The target is an HMA domain-containing protein from Thermosphaera aggregans, and the sequence used here may be just one domain of it. The binder is a helical minibinder of 91 residues.

Target sequence: MLIGLSFKLLKLKVRSKGCASCTLTAVRHLLKIPGVKGVRAVGDYLIVVMDPSVDHNRVLNNEELNLYYRVVHWEVVEEAPHGFKLSNG

Starting binder: SEKELKKLEKIWVEEDKVLNKIDKIVEKGEPISKKDKRKFLRAAKKLAKIDPKFKKLYKIAKKLVKAGNDELFFDLANFFFFQLNKKIAQQ

This is the structural model for those sequences.
Amino acid sequence: MLIGLSFKLLKLKVRSKGCASCTLTAVRHLLKIPGVKGVRAVGDYLIVVMDPSVDHNRVLNNEELNLYYRVVHWEVVEEAPHGFKLSNG
Amino acid sequence: SEKELKKLEKIWVEEDKVLNKIDKIVEKGEPISKKDKRKFLRAAKKLAKIDPKFKKLYKIAKKLVKAGNDELFFDLANFFFFQLNKKIAQQ
């Protein structure tokens, strides 16, 4: 599989501030940040996929994210998420 | 609409949960079970019913499950999910 685009991942380890259903609200607001392409929720992590040009601090400082979650640590990974190749389909 | 957004968010959760399980299976180099593929299809069908733009993608995913093509199915499922993310962002 061949991908012609690269992305930046911001891996956020988070603690909920007591609202189990607030993940969707936080995710929706993160998705409105220009250049954010998608979010995955994996265990205690939110994985934010964004254009490499996006300043990840725009995600870390997002008011809605911080309203519902405490970010206990974070990591930026420069990699190309695979899975956008539909040449056979 | 807020009602449509809530439907999209429910589908998002269902797809995210299935894809998290599939990610682990793929990381191990194991074949994706037909059960897990059908869980994804169940969620994708819900979106295809409310937004025709996703209907073509859903039909292709069904064909890939029938054909047993795990690699293309995984690629399409991820693409489908990112298109859902894009749709949610546009609300």

The site spans a target helix carrying L24, V27, R28 and L31, the strand from G38 to V42, and nearby V49 and F84. The binder meets it with helices 1 and 4. Nothing here is measured in a lab: the structures are predicted, and every effect is called from the computed interface. Each round mutates the template, meaning the best design so far, and is compared with it.

Round 1 brings in F81Q, and the binder is now predicted to bind the target far less readily. In the template, binder F81 on helix 4 packs against target R40, whereas the variant cannot be placed on the target with confidence. An aromatic ring offers a broad surface for an arginine to lie against, and the smaller, polar glutamine is probably a poor substitute.

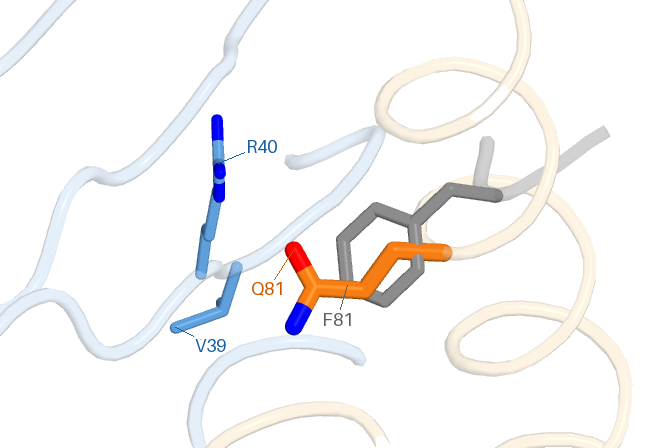
Binder F81Q beside target V39 and R40, with the old side chain in gray, the new one in orange and target residues in blue, as in all close-ups. Each close-up shows one of several predicted models, with close polar atoms joined by dashes; a bond that most other predictions lack is treated as absent in the text.

In round 2, the E27N variant is a better predicted binder than the template. Position 27 on binder helix 1 has no steady hold on the target as either glutamate or asparagine. The mutation removes a negative charge, but the contacts do not explain the gain. E27N is carried forward.

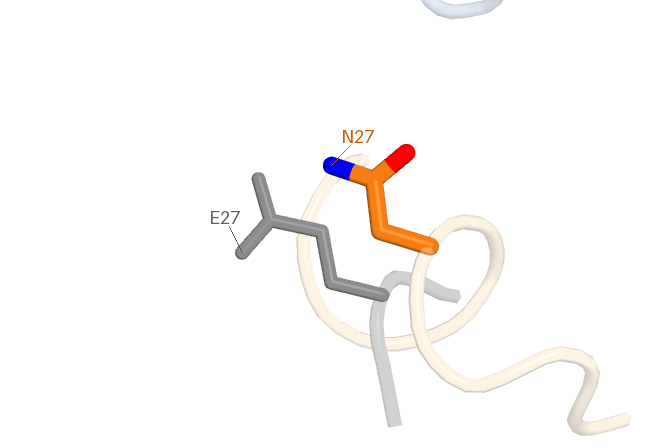
Binder E27N, with no target residue near enough to be drawn.

Round 3 tests D23E, which gives a loss in predicted affinity. The helix 1 residue forms a salt bridge with target R40 both before and after. Glutamate's extra methylene may make the fit less comfortable in this template, though the contacts show no difference. The template keeps D23.

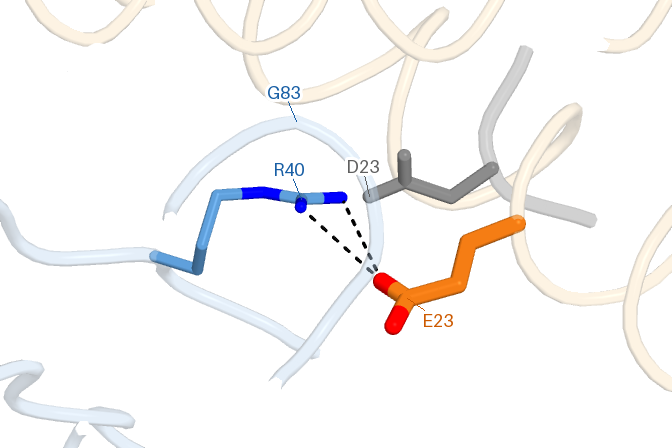
Binder D23E with target R40 and G83.

With N20Y in round 4, the template remains by far the better predicted binder. Binder N20 hydrogen-bonds to target R40 and to the backbone of A41, and rests against V42. With tyrosine, no reliable pose emerges. A compact amide suits the polar edge of a strand, and a bulky ring probably cannot make the same bonds in the same space.

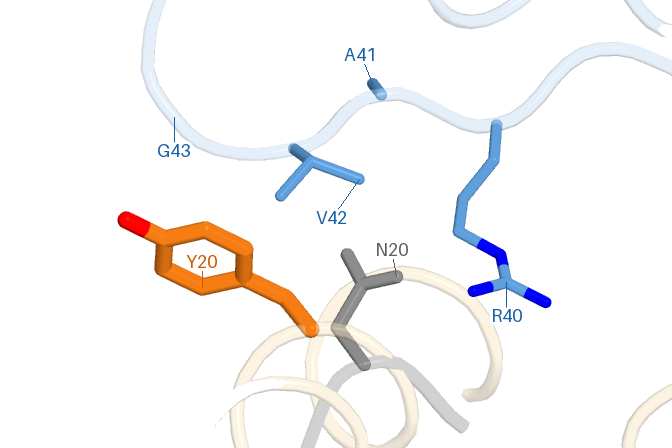
Binder N20Y with target R40, A41, V42 and G43.

What E9D+L19N+D23L+F80Y does in round 5 is sharply reduce predicted binding. In the template, binder E9 lies against target L24 and pairs with R28, while the L19 backbone and the D23 side chain both engage target R40. Binder F80 has no steady contact. The variant's placement is uncertain, and although losing the salt bridge from position 23 is a plausible cause, no one mutation can be blamed.

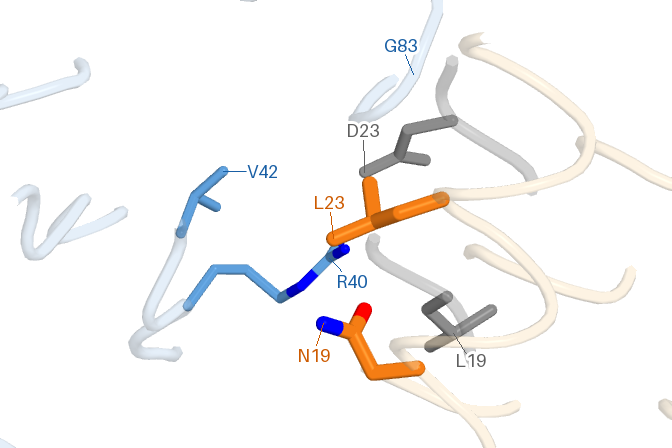
Binder D23L and L19N, laid onto the earlier design's pose, with target R40, V42 and G83.

Once D16N is introduced in round 6, the design becomes a tighter binder in the model. Binder D16 forms a salt bridge with target R40, packs on A41 and hydrogen-bonds to its backbone. Asparagine preserves the A41 contacts and meets R40 with a neutral hydrogen bond. Since binder D23 already pairs with that arginine, a second charge may add little, and an amide can donate to a backbone carbonyl as a carboxylate cannot. The template now carries E27N+D16N.

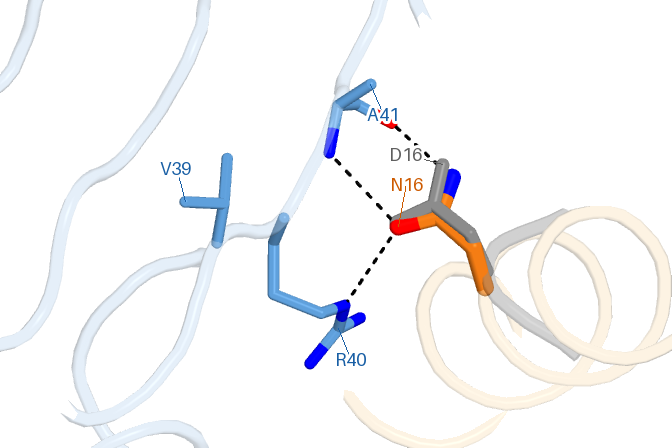
Binder D16N with target V39, R40 and A41.

Round 7 brings in N78F, and the binder is expected to bind far less readily. Binder N78 on helix 4 only grazes target R40 and F84, and the phenylalanine variant has no dependable pose. The ring may be hard to fit among its present neighbors, which include binder F81 and F82. The mutation is not kept.

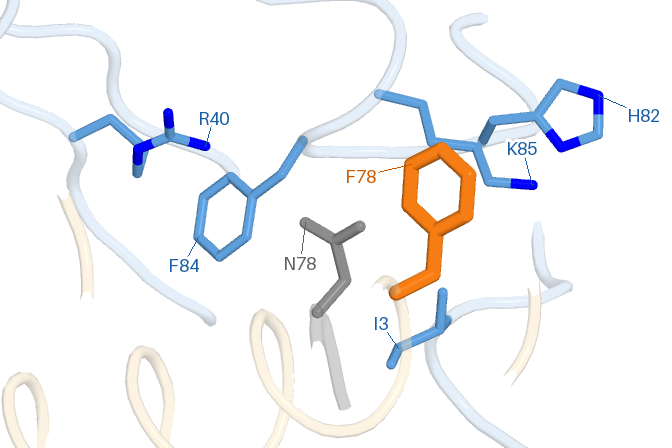
Binder N78F, laid onto the earlier design's pose, with target I3, R40, H82, F84 and K85.

In round 8, the L5Q+E9V+N16Q+N27L variant is a much worse predicted binder than the template. Binder L5 and E9 both contact target R28, N16 bonds to target R40 and A41, and N27 just brushes target N88. The variant does not settle convincingly on the target. Weakening the R28 contacts while lengthening the amide at 16 could loosen helix 1 in separate places, but these effects cannot be told apart.

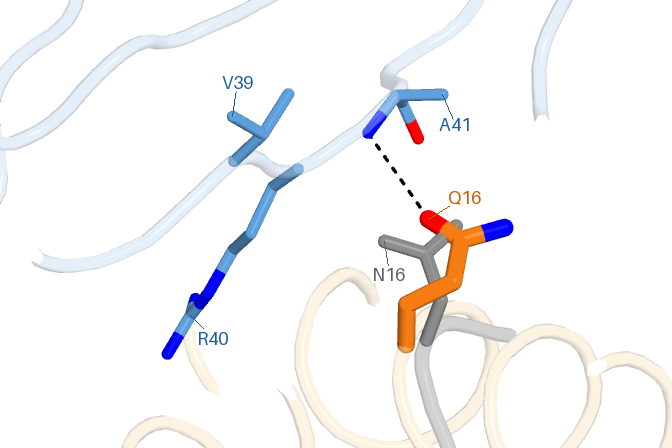
Binder N16Q with target V39, R40 and A41.

Round 9 tests N20D+F74A+N78Q+F81R, which gives a large loss in predicted affinity. In the template, binder N20 bonds to the target strand, F74 packs on target K85, N78 sits at the fringe, and F81 lies against target R40 and F84. The variant's pose is unresolved. It strips aromatic surface from helix 4, puts a positive charge beside target R40 and takes the hydrogen-bond donor from the side chain at 20, any of which might matter.

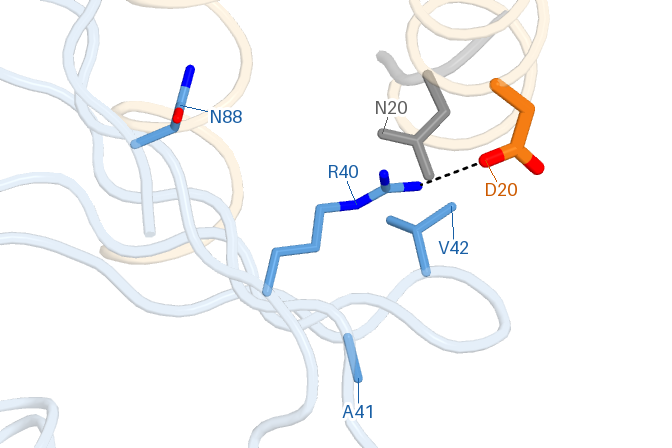
Binder N20D with target R40, A41, V42 and N88.

With V18A in round 10, the template is roughly matched as a predicted binder. Neither side chain at this helix 1 position makes steady contact with the target, which fits the lack of effect. The template keeps V18.

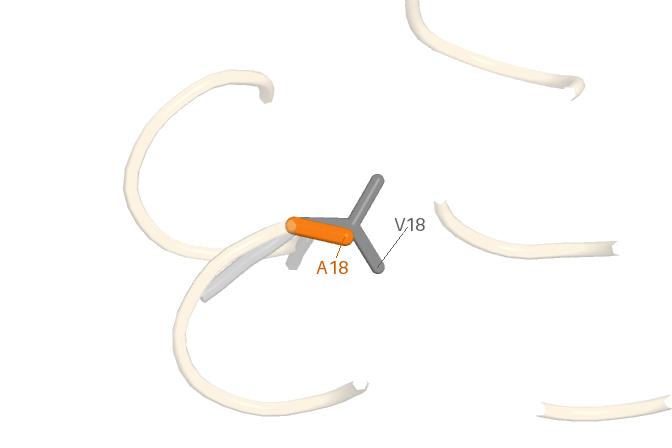
Binder V18A, with no target residue within drawing range.

What F79R+F81M+F82E+N85L does in round 11 is greatly reduce predicted binding. Binder F79 has no steady contact, but F81 packs on target R40 and F84, and F82 on target F7 and F84. Binder N85 rests on target L31 and G38 and hydrogen-bonds to the V39 backbone. No trustworthy complex is predicted for the variant. Likely liabilities are a charge facing a hydrophobic patch at 82 and a leucine unable to make the side-chain bond at 85, though neither is tested alone.

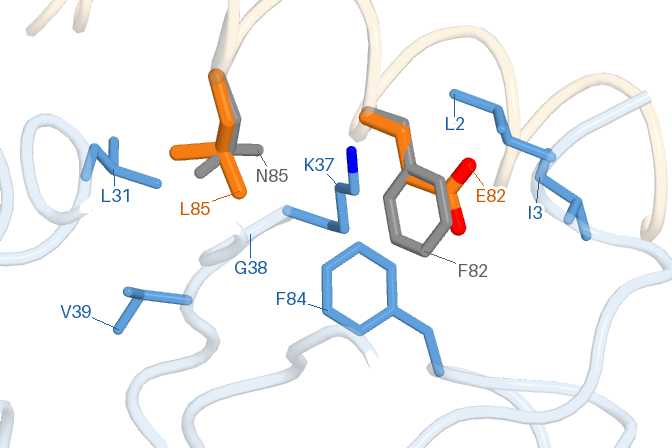
Binder N85L and F82E, laid onto the earlier design's pose, with target L2, I3, L31, K37, G38, V39 and F84.

Once E9L is introduced in round 12, the design becomes a much weaker binder in the model. Leucine still packs on target L24, but the glutamate's salt bridge to R28 is gone. Binder I88 also loses R28, while binder F82 picks up target G38. In this template, the loss may come from leaving R28 less well covered. E9 stays.

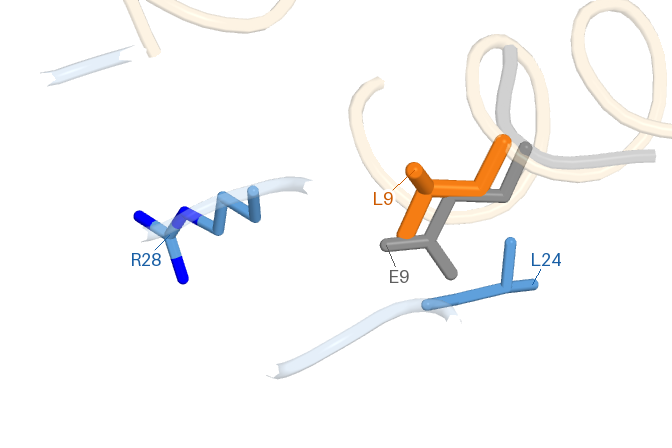
Binder E9L with target L24 and R28.

Round 13 brings in L5F+E9K+F81Y+A89F, and the binder is predicted to bind far less readily. The original residues contact target R28 (binder L5), L24 and R28 (E9), R40 and F84 (F81), and L31 (A89). The variant cannot be positioned with any certainty. Lysine may repel R28 and the larger side chains may crowd the interface, but their shares are unknown.

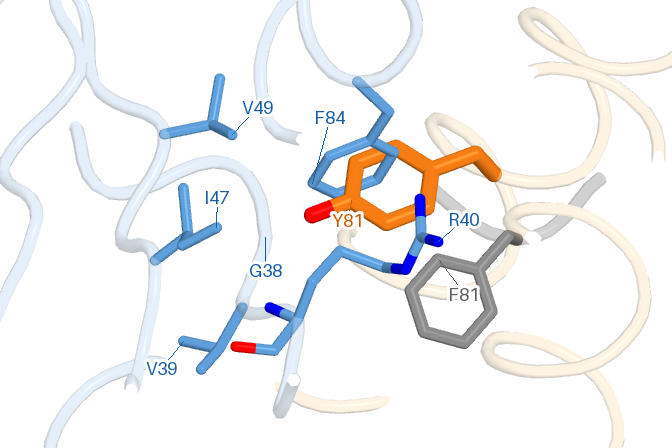
Binder F81Y, laid onto the earlier design's pose, with target G38, V39, R40, I47, V49 and F84.

In round 14, the N16D+N20D+N27E+F73L variant is a far worse predicted binder than the template. Binder D16 regains its salt bridge with target R40, but D20 loses the hydrogen bonds to R40 and A41 and only skims R40 and V42. Binder N85 also loses its bond to the target V39 backbone, while positions 27 and 73 make no steady contact. Acids at 16, 20 and 23 may be too much charge around one arginine. The variant also undoes both earlier gains, so N20D cannot take all the blame.

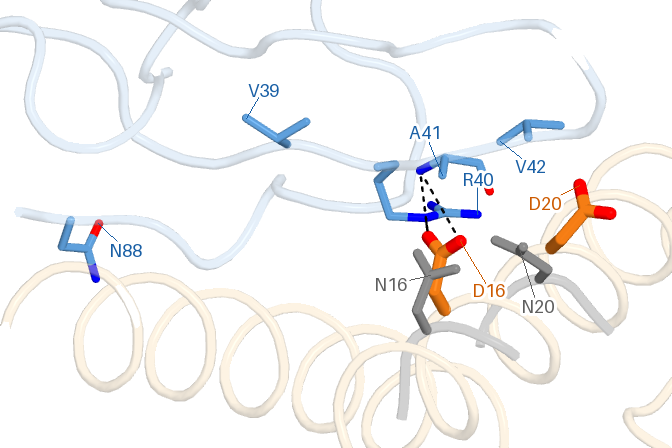
Binder N16D and N20D with target V39, R40, A41, V42 and N88.

Round 15 tests E9L+D23E+N78F+F82L, which gives a gain in predicted affinity. Binder L9 gives up the salt bridge but now packs on both target L24 and R28, and E23 keeps the salt bridge with R40. Binder F78 packs on target H82 and F84, where asparagine made only glancing contact. Binder L82 keeps target F7 and exchanges F84 for V49. Elsewhere, binder F79 reaches target L2, N16 loses its bond to R40, and I88 loses R28.

E9L, D23E and N78F each lowered predicted binding when tried alone, so context matters. One reading is that the smaller leucine at 82 makes room for the ring at 78, one helical turn away. F82L is never tested alone, however, so the credit belongs to the set. All four mutations join the template.

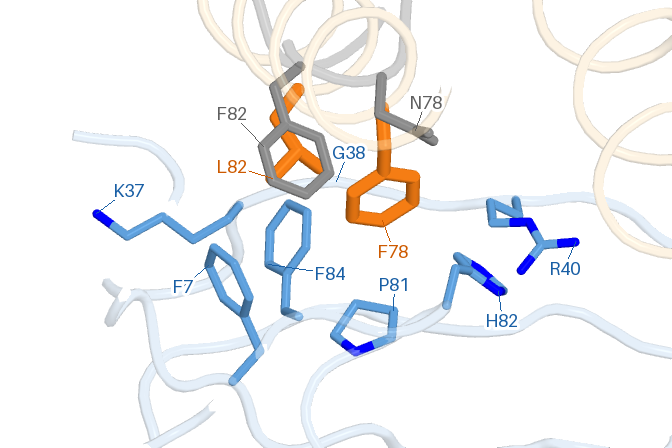
Binder F82L and N78F with target F7, K37, G38, R40, P81, H82 and F84.

With E71A in round 16, the template is about equalled as a predicted binder. Binder E71 on helix 4 has only a slight contact with target K85, and alanine has no steady one. That marginal pairing of charges seems to contribute little. The template is unchanged.

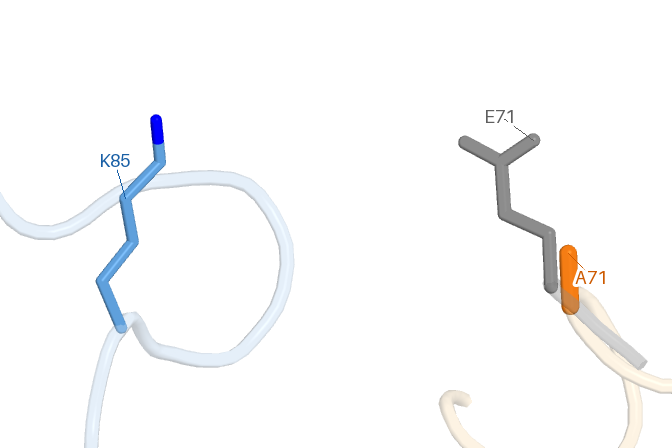
Binder E71A with target K85.

What F78D does in round 17 is sharply reduce predicted binding. The phenylalanine packs on target H82 and F84, whereas aspartate leaves H82, touches F84 and K85, and hydrogen-bonds to the F84 backbone. Binder E23 gains a bond to the target L86 backbone, D75 a salt bridge with target K85, and F81 contact with target F84, while N85 loses target L31. The new polar contacts apparently do not repay the lost aromatic packing in this template, which keeps F78.

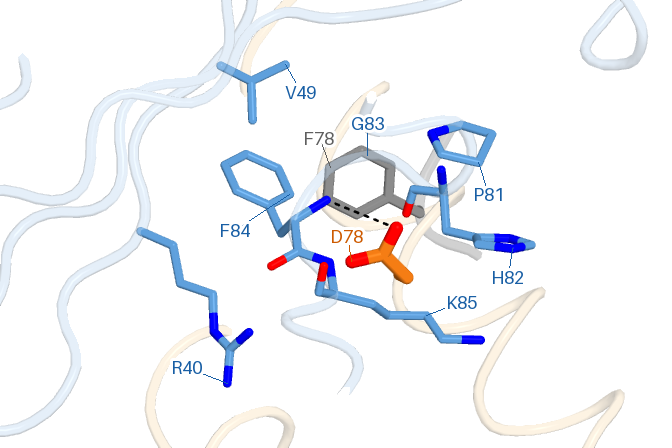
Binder F78D with target R40, V49, P81, H82, G83, F84 and K85.

Once L76R is introduced in round 18, the design becomes a far weaker binder in the model. Binder L76 scarcely reaches target L2, and the arginine packs on target M1 instead. Meanwhile binder L9 loses target R28 and binder F81 loses target R40. These more distant changes suggest that the long, charged side chain shifts helix 4 or the whole pose. L76 stays.

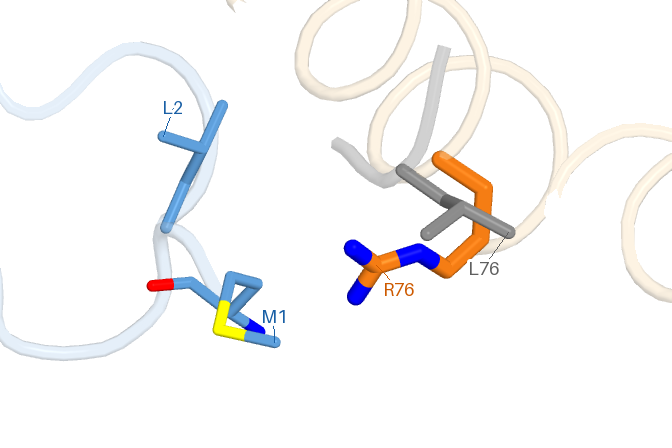
Binder L76R with target M1 and L2.

Round 19 brings in L9F, and the binder is predicted to bind about as before. The ring keeps target L24 and trades R28 for T23. Binder L5 gains L24 and the backbone of binder Q91 bonds to R28, while binder W12 and V13 lose L24. The contacts seem to be redistributed with no net benefit, and the template keeps L9.

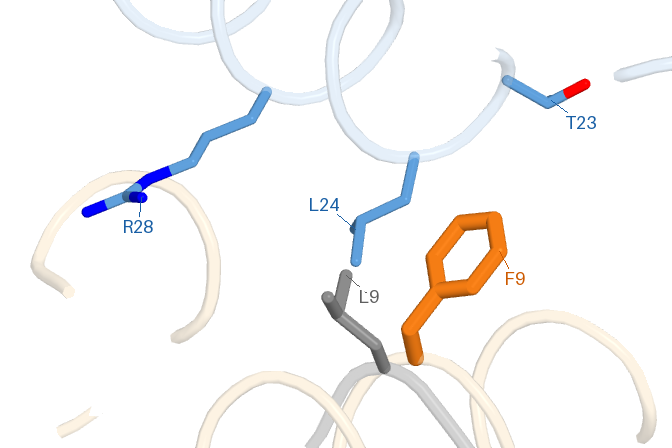
Binder L9F with target T23, L24 and R28.

The best design overall is the round 15 template, which differs from the start by E9L+D16N+D23E+E27N+N78F+F82L. Its modelled interface is confident, and it is predicted to bind far better than the starting design.

Final binder: SEKELKKLLKIWVEENKVLNKIEKIVNKGEPISKKDKRKFLRAAKKLAKIDPKFKKLYKIAKKLVKAGNDELFFDLAFFFFLQLNKKIAQQ

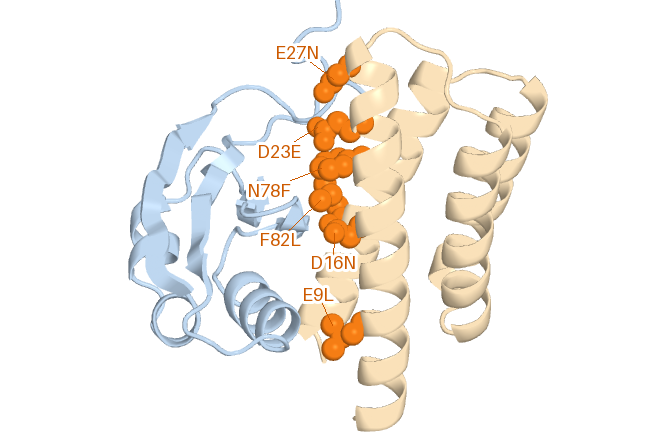
The whole final complex, with the target in pale blue, the binder in pale orange and side chains that differ from the start as orange spheres.

Against the target's helix, the predictions favor a hydrophobic face. Binder L5, L9, W12 and V13 cover target L24, V27 and R28, and binder I88 and A89 cover target L31, although most of these are not tested individually. Position 9 does about as well with phenylalanine as with leucine in the final design, but needs its glutamate in the earlier template when changed alone.

Along the target's strand, the predictions favor small neutral amides. Binder N16 and N20 bond to the target A41 backbone, and binder N85 to that of V39. Target R40 is met by N20, an acid at binder position 23 and the ring of binder F81. Every variant that replaces N20 or F81 fares much worse.

On helix 4, the favored arrangement has phenylalanine at 78 against target H82 and F84, together with leucine at 82 against target F7 and V49, while binder F74 and F79 extend the packing to target H82 and L2. The predictions disfavor bulk at 20, a cluster of acids around target R40, arginine at 76, aspartate at 78 and glutamine at 81. They also caution against treating a single mutation's result as permanent, since E9L, D23E and N78F appear in the best design despite each losing ground alone.